# A helical minibinder against a UPF0235 protein

The target was the UPF0235 protein SAMN05660836_00944 from Thermodesulforhabdus norvegica, possibly a single domain of it.

Target sequence: MEMRVEVPSYVTLQNDSIIVDVTVQPKASRDEIAGVHNNRLKVRVTAPPVEGAANRSCIELMASYLGIPKRDVSIVSGASGRNKRIRIRTSNPDALISKLPRK

Starting binder: NEILWEILDEHNELQNILGELEYQAILAGNFREAERIRRIAERLFAAFVYIYRQLIEEVFAYYEEQDAADDAADEEEDQ

A model of the two together, with the target as the first chain:
């Protein structure tokens, strides 16, 4: 079992998914996964913080970054705040976790 | 605008607390309570959006006033 991926503190494994703790910064200059901040994955989106736009942009950016369908990415909690928990359905969590920032 | 930043900070902090309470309710299997918390957070967010839109109009009015002042200064130079 030499290929086990270390799980970042902001990621929780579940049976058929992972939970990723994120903090979203709306009205950023560009869409980007900006590393780890306060034990959360920092997600910058250009969308304004209104009418669900930042949430849709966050889901789209996460899906694109991980190379998975948008339908497998959902917000479990915190939809109205900057700190969110994102559920990502996957049969291969190690592959997704390997793409995520360690710090 | 300094006061606008303070309003944003307070709203974000409150929303983060509500999101954490929501998640803890989910983990405990208290799905009705989680839904109630989500609805409270949604209502607070709707009130914030209303206030934010009012402040945007004030910001636009401020820039319009500055543009008018700049135009007046330019006319003095062109005399």
């Amino acid at each position: 079992m030499e290929m086990r991926v270390e799980v970042p503190s902001y990621v929780t494994l579940q049976n058929d998914s992972i939970i990723v703790d994120v903090t979203v910064q709306p009205k950023a200059s560009r869409d980007e996964i900006a590393g780890v901040h306060n034990n959360r994955l920092k997600v910058r989106v250009t969308a304004p913080p209104v009418e669900g736009a930042a949430n849709r942009s966050c889901i789209e950016l996460m899906a694109s970054y991980l190379g998975i369908p948008k339908r497998d990415v959902s917000i479990v909690s915190g939809a109205s705040g900057r700190n969110k928990r994102i559920r990502i359905r996957t049969s291969n969590p190690d592959a997704l976790i390997s793409k995520l920032p360690r710090k | 605008n300094e006061i606008l930043w303070e309003i944003l900070d307070e709203h974000n902090e409150l929303q983060n607390i509500l999101g954490e309470l929501e998640y803890q309710a989910i983990l405990a299997g208290n799905f009705r309570e989680a839904e109630r918390i989500r609805r409270i957070a949604e209502r607070l967010f709707a009130a914030f959006v209303y206030i934010y839109r009012q402040l945007i109009e004030e910001v636009f009015a401020y820039y319009e006033e500055q543009d008018a002042a700049d135009d007046a200064a330019d006319e003095e130079e062109d005399q």

The site combined strands and loops of the target. The binder's first helix lay along the stretch from Val76 to Arg85, using its own Gln15, Asn16, Glu20, Glu22 and Tyr23. From the second helix, binder Phe45 and Val49 met the target loop containing Pro49 and Val50.

Every structure and outcome here came from computation, and none was measured in a laboratory. Each mutant was built on the running best, initially the starting binder, and compared with it.

## The first two helices and the target's Val76–Arg85 stretch

Ala41→Lys + Glu42→Ala made the binder much less likely to bind, by the model. Both second-helix residues had only grazed the target's Ser80, yet the mutant could not be placed with confidence. Added bulk or a more positive charge beside a site rich in arginine might have been responsible, but such faint contacts did not explain it.

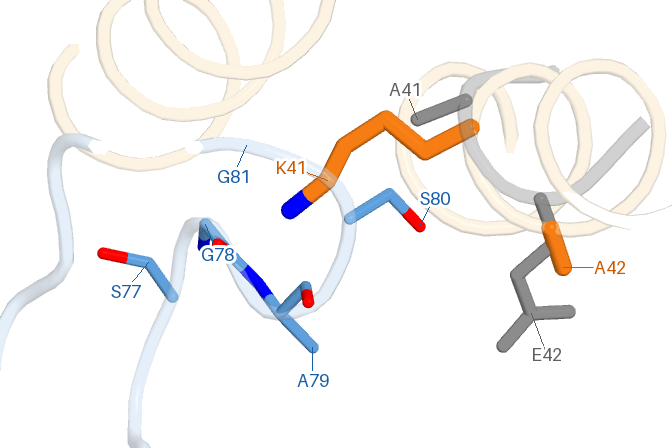
Ala41→Lys + Glu42→Ala laid onto the earlier pose near target Ser77 to Gly81, with old side chains gray, new ones orange and target residues blue. Only one of the repeated predictions is pictured each time, with dashes for its possible hydrogen bonds; the text goes by what most predictions agree on, which may be fewer bonds.

Glu22→Trp + Tyr23→Lys was expected to give a far weaker binder. Glu22 had rested against the target's Ser77 and hydrogen-bonded to its Gly78 backbone, while Tyr23 had covered target Val76, Ser77 and Arg85. No reliable pose remained. Tryptophan lacks glutamate's acceptor oxygens, and lysine put a positive charge where a ring had lain against arginine, so either could have hurt.

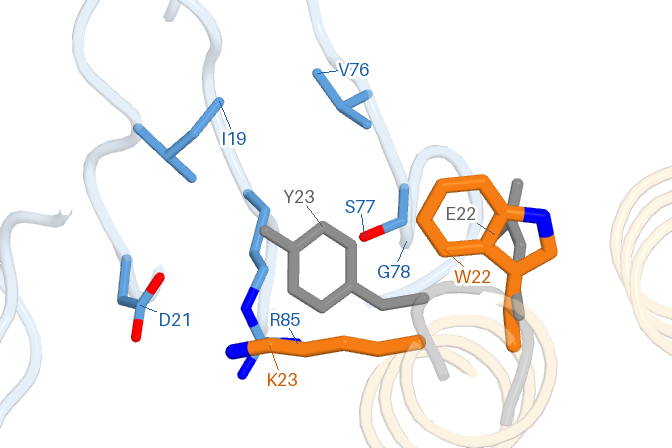
Glu22→Trp + Tyr23→Lys laid onto the earlier pose, with target Val76, Ser77, Gly78 and Arg85.

With Asn12→Asp + Val49→Tyr, the design was predicted to bind more weakly. Position 12 skimmed the target's Arg82 before and after. Val49 had packed on target Val50, but the larger tyrosine found no steady partner. The binder shifted, bringing its Phe60 onto target Pro26 and Pro49. The lost valine pairing was a plausible cause, though this mutant did not separate the changes.

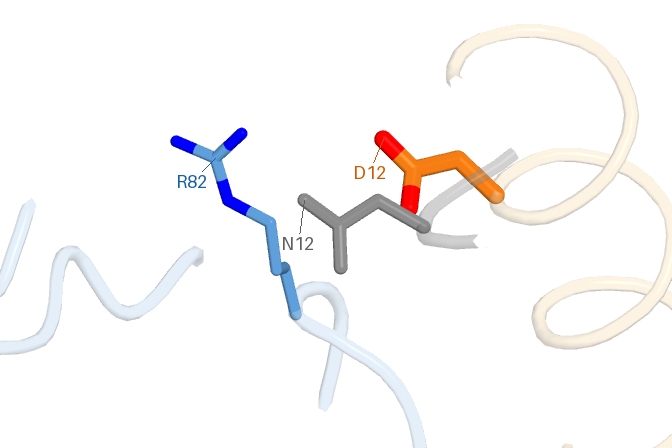
Asn12→Asp beside target Arg82.

Glu22→Gln alone left the design far less likely to bind, by the model. The contacts with target Ser77 and Gly78 gave way to an uncertain placement. Glutamine has nearly the shape of glutamate but no charge, which suggested that the carboxylate itself mattered, perhaps as a stronger hydrogen-bond acceptor for the target's backbone.

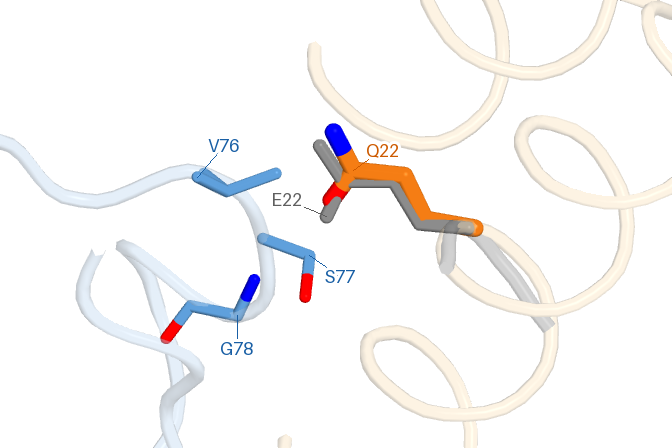
Glu22→Gln laid onto the earlier pose, with target Val76, Ser77 and Gly78.

A much weaker binder was expected from Asn12→Glu + Phe45→His. Asn12 had hardly met the target's Arg82, whereas Phe45 had lain against target Pro49, Val50 and Ser80. The model found no convincing arrangement. The smaller, more polar histidine may have covered that patch poorly, although Glu12 could also have contributed.

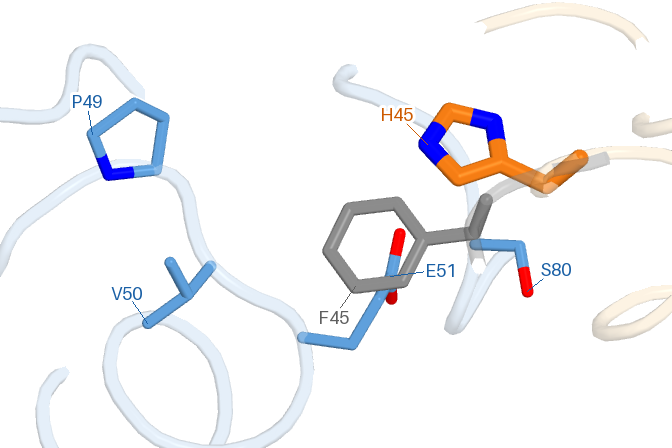
Phe45→His with target Pro49, Val50, Glu51 and Ser80.

Asn12→Leu + Tyr52→Leu was predicted to bind far more weakly. The original residues had only brushed the target, at Arg82 and Val50 respectively. Both replacements removed polar groups and one removed a ring, but those light contacts did not account for the loss of a dependable pose.

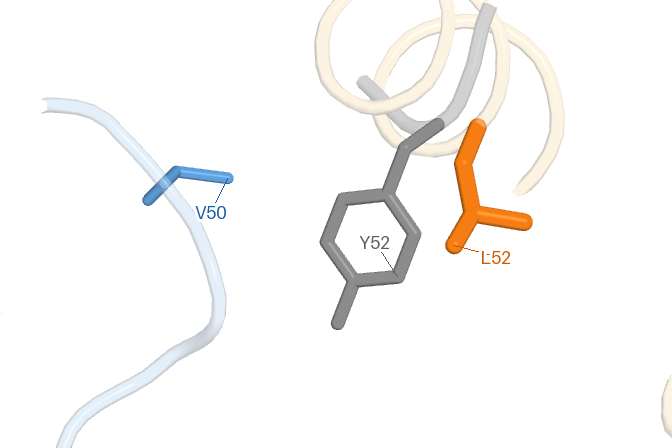
Tyr52→Leu laid onto the earlier pose beside target Val50.

By the model, Asn12→Trp + Glu22→Leu was much less likely to bind, and its position on the target was unresolved. Leucine could not reproduce Glu22's hydrogen bond to target Gly78. That fitted the glutamine result, although a bulky tryptophan near target Arg82 may have added to the cost.

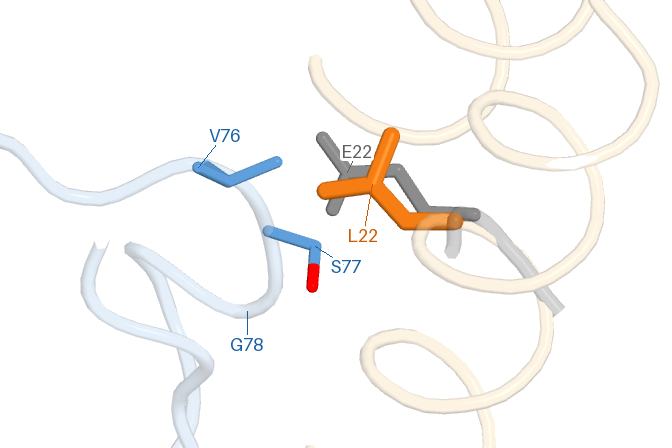
Glu22→Leu laid onto the earlier pose, with target Val76, Ser77 and Gly78.

Gln15→Asn + Glu22→Arg produced what was expected to be a far weaker binder, again without a trustworthy pose. Gln15 had nestled against the target's Ser80 and Gly81, and asparagine has one carbon less of reach. Arginine reversed the charge facing target Ser77 and Gly78, replacing a hydrogen-bond acceptor with a donor. Either change could have loosened the first helix.

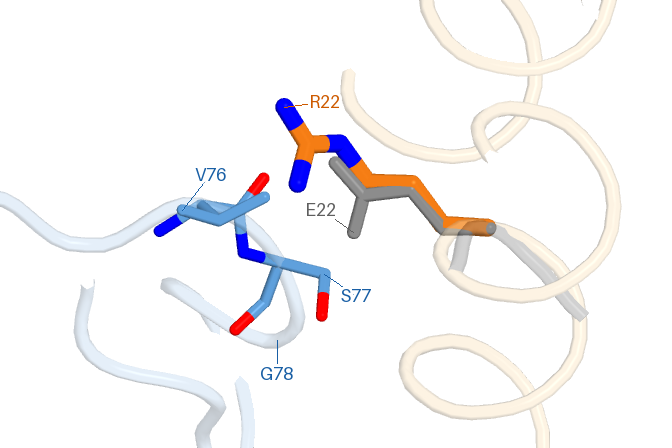
Glu22→Arg laid onto the earlier pose, with target Val76, Ser77 and Gly78.

## The second and third helices, near target Lys27 and Pro49

Leu55→Arg + Phe60→Asp was predicted to bind much more tightly, and became the running best. Position 55, in a binder loop, had no steady target contact in either form. Phe60, on the third helix, had none either, but Asp60 formed a salt bridge with the target's Lys27. Binder Phe48 also gained packing on target Pro49, and binder Asp67 paired with target Lys42. The new acid probably helped seat the third helix, though an indirect contribution from Arg55 could not be excluded.

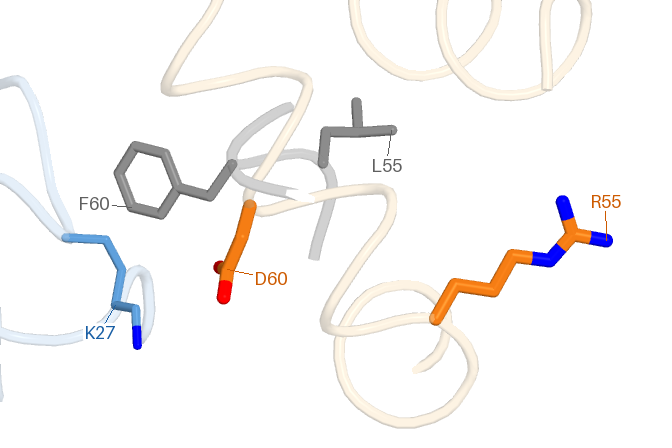
Leu55→Arg + Phe60→Asp with target Lys27, the old binder laid onto the new pose.

Phe45→Arg was less likely to bind, by the model. In the running best, Phe45 packed on the target's Ser80. Arginine kept that contact and added a hydrogen bond to the backbone of target Pro49, but binder Asp67 lost its salt bridge to target Lys42. The new bond apparently did not make up for exchanging a rigid, nonpolar ring for a flexible, charged chain.

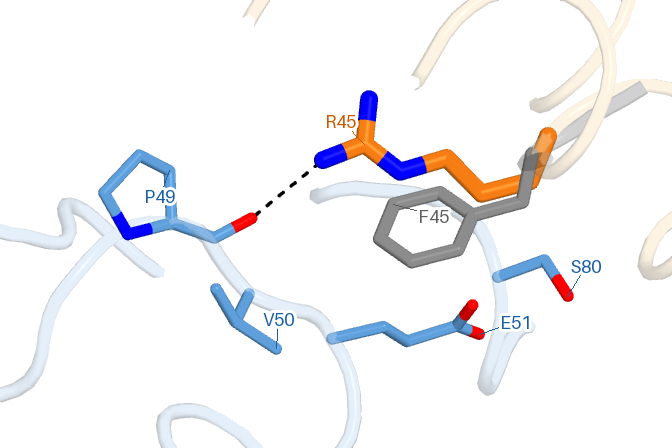
Phe45→Arg with target Pro49, Val50, Glu51 and Ser80.

For Phe48→Met + Asp60→Ser, the expectation was a weaker binder. Methionine did not maintain Phe48's packing on the target's Pro49, perhaps because proline sits well against a flat aromatic face. Ser60 still touched target Lys27 but could not form a salt bridge. Both positions gave something up, so neither could take the blame alone.

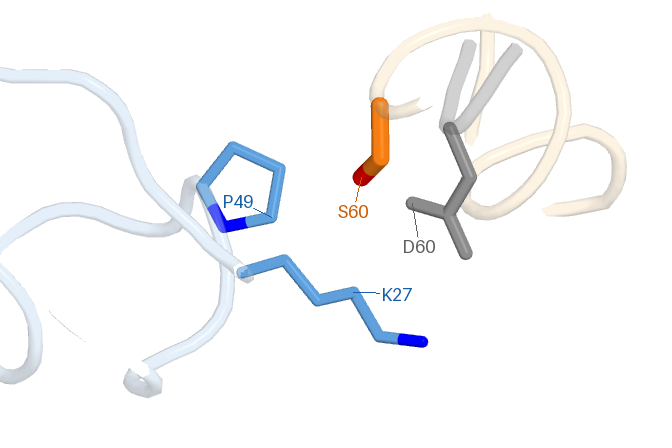
Asp60→Ser with target Lys27 and Pro49.

Glu22→Ala + Asp60→Leu was predicted to bind far more weakly, and the model could not settle on a placement. The changes removed the carboxylates that had engaged the target's Gly78 backbone and Lys27. Since neutralizing Glu22 had been so costly on its own, this mutant said little about leucine at position 60.

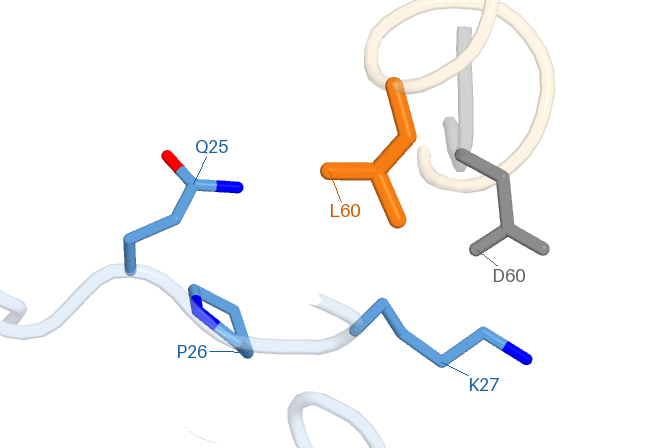
Asp60→Leu laid onto the earlier pose, with target Gln25, Pro26 and Lys27.

Asn12→Asp + Asp60→Phe lowered the modelled likelihood of binding. Asp12 formed a salt bridge with the target's Arg82, while Phe60 traded the bridge to target Lys27 for packing on Pro26 and Pro49. The binder shifted: its Phe45 reached target Pro49, and its Glu57 and Glu64 paired with target Lys27 and Arg44. However, binder Phe48 and Tyr52 came off Pro49, and binder Asn16 stopped packing on target Asn83. The new contacts seemed to have displaced more useful ones.

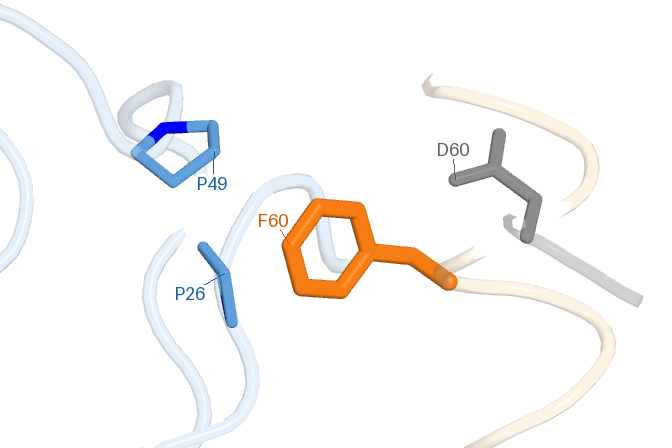
Asp60→Phe with target Pro26 and Pro49, the old binder laid onto the new pose.

## The first helix beside target Arg82 and Arg85

Glu20→Gln was expected to be a much weaker binder. Glu20 had formed a salt bridge with the target's Arg85, and the neutral amide left the complex without a well-defined pose. Because size hardly changed, the missing negative charge was the likeliest explanation.

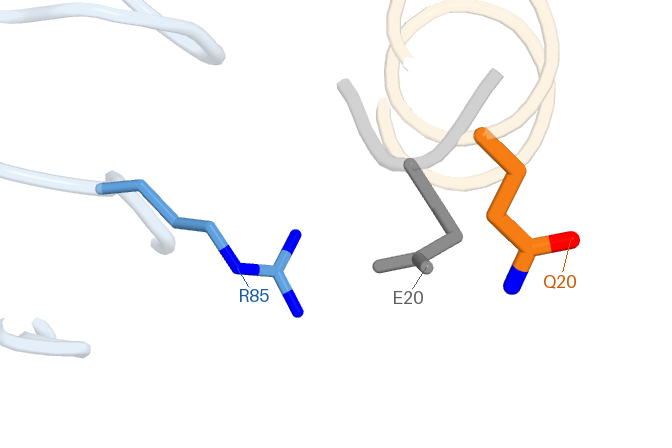
Glu20→Gln laid onto the earlier pose beside target Arg85.

The model judged Gln15→Asp far less likely to bind. Gln15 had packed on the target's Ser80 and Gly81, and the mutant could not be positioned reliably. Like the asparagine tried earlier, aspartate may have been too short, and it also brought a charge against the loop. Evidently an extra acid was not welcome everywhere.

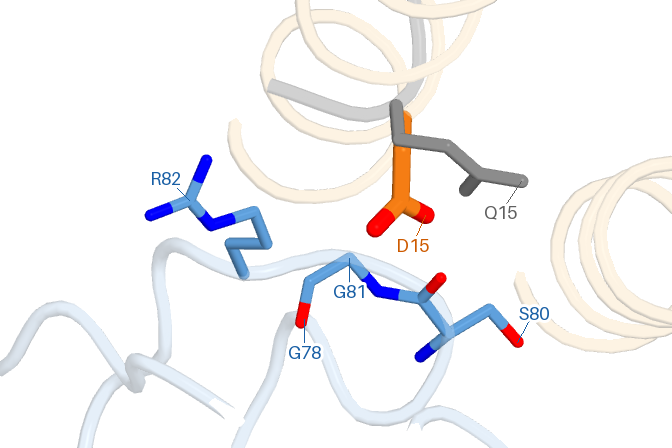
Gln15→Asp laid onto the earlier pose, with target Gly78, Ser80, Gly81 and Arg82.

Asn12→Asp on its own was predicted to bind more tightly, and was carried forward into the running best. Asp12 still only grazed the target's Arg82. The gains appeared on the third helix, where binder Asp70 paired with Arg82 and binder Asp74 packed on target His37. Longer-range attraction may have helped, though the local contact did not explain the result. In hindsight, this implicated Phe60 in the mutant that paired it with Asp12 and, less directly, Tyr49 in the earlier pairing.

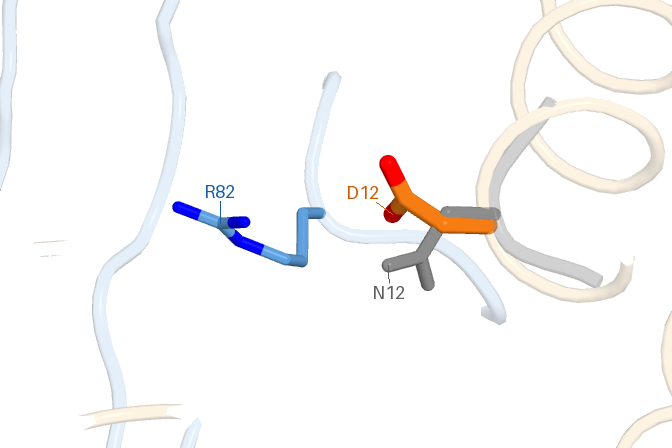
Asn12→Asp next to target Arg82.

## The target's proline loops and the binder's acidic end

With Val49→Thr + Tyr63→Asp, a far weaker binder was expected. Threonine, similar to valine in shape but more polar, lost the packing on the target's Val50. Tyr63 had covered target Pro26 and Pro49 and made a backbone hydrogen bond with target Gln25, whereas Asp63 paired with target Arg82. Binder Phe48 and Tyr52 also lost their packing on target Pro49 and Val50, and binder Glu20 lost a bridge to target Arg40. A new salt bridge appeared to be poor compensation for this nonpolar cluster, though the two changes were not separated.

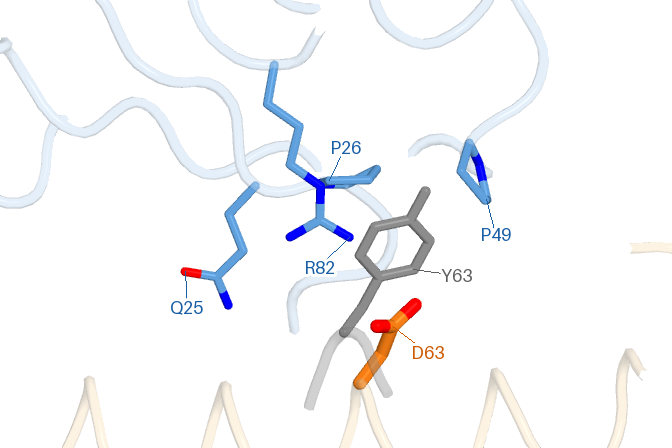
Tyr63→Asp with target Gln25, Pro26, Pro49 and Arg82.

Glu77→Ala left the predicted binding about the same, and was not kept. Neither side chain, near the end of the third helix, made steady contact with the target, so this charge seemed dispensable.

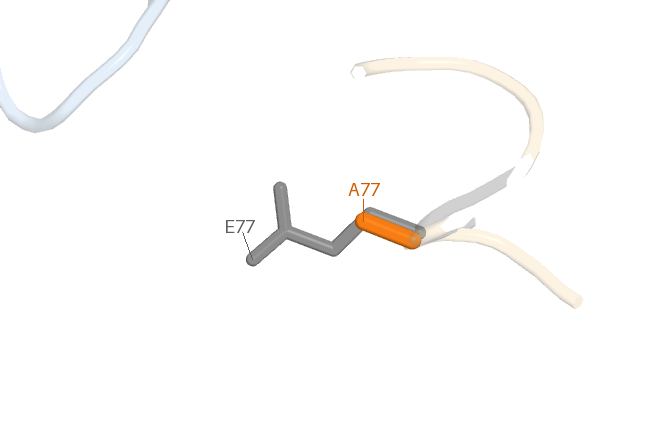
Glu77→Ala, with no target residue close enough to be drawn.

## What the target wants from a binder

The best design overall carried Asn12→Asp + Leu55→Arg + Phe60→Asp. It had a confidently modelled interface and was predicted to bind much more tightly than the starting binder.

Final binder: NEILWEILDEHDELQNILGELEYQAILAGNFREAERIRRIAERLFAAFVYIYRQRIEEVDAYYEEQDAADDAADEEEDQ

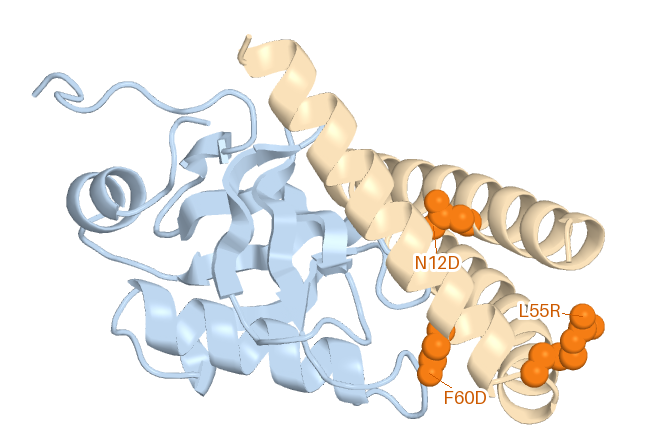
The whole final complex, with the target pale blue, the binder pale orange and the side chains that differ from the start as orange spheres.

On the first helix, the predictions favored Glu22 against the target's Gly78 backbone, Glu20 against its Arg40 and Arg85, and the longer, neutral Gln15 against its Ser80 and Gly81. Single changes supported each of these, and also favored Asp12 near target Arg82. Binder Tyr23 lay across target Val76, Ser77 and Arg85, but was tested only in a pair.

In the middle, the predictions favored nonpolar and aromatic packing: binder Phe45 on target Ser80, binder Phe48, Val49 and Tyr52 around target Pro49 and Val50, and binder Tyr63 against target Pro26 and Pro49. Apart from Phe45, that evidence came from combined changes.

Along the third helix, they favored acids facing the target's basic residues, with binder Asp60 at target Lys27. Binder Asp67, Asp70 and Asp71 paired with the target's Lys42, Arg44 and Arg82, although these acids were never varied.

The predictions argued against neutralizing Glu20 or Glu22, shortening Gln15, restoring phenylalanine at position 60, and trading the central packing residues for polar ones, even when the trade brought a new hydrogen bond or salt bridge.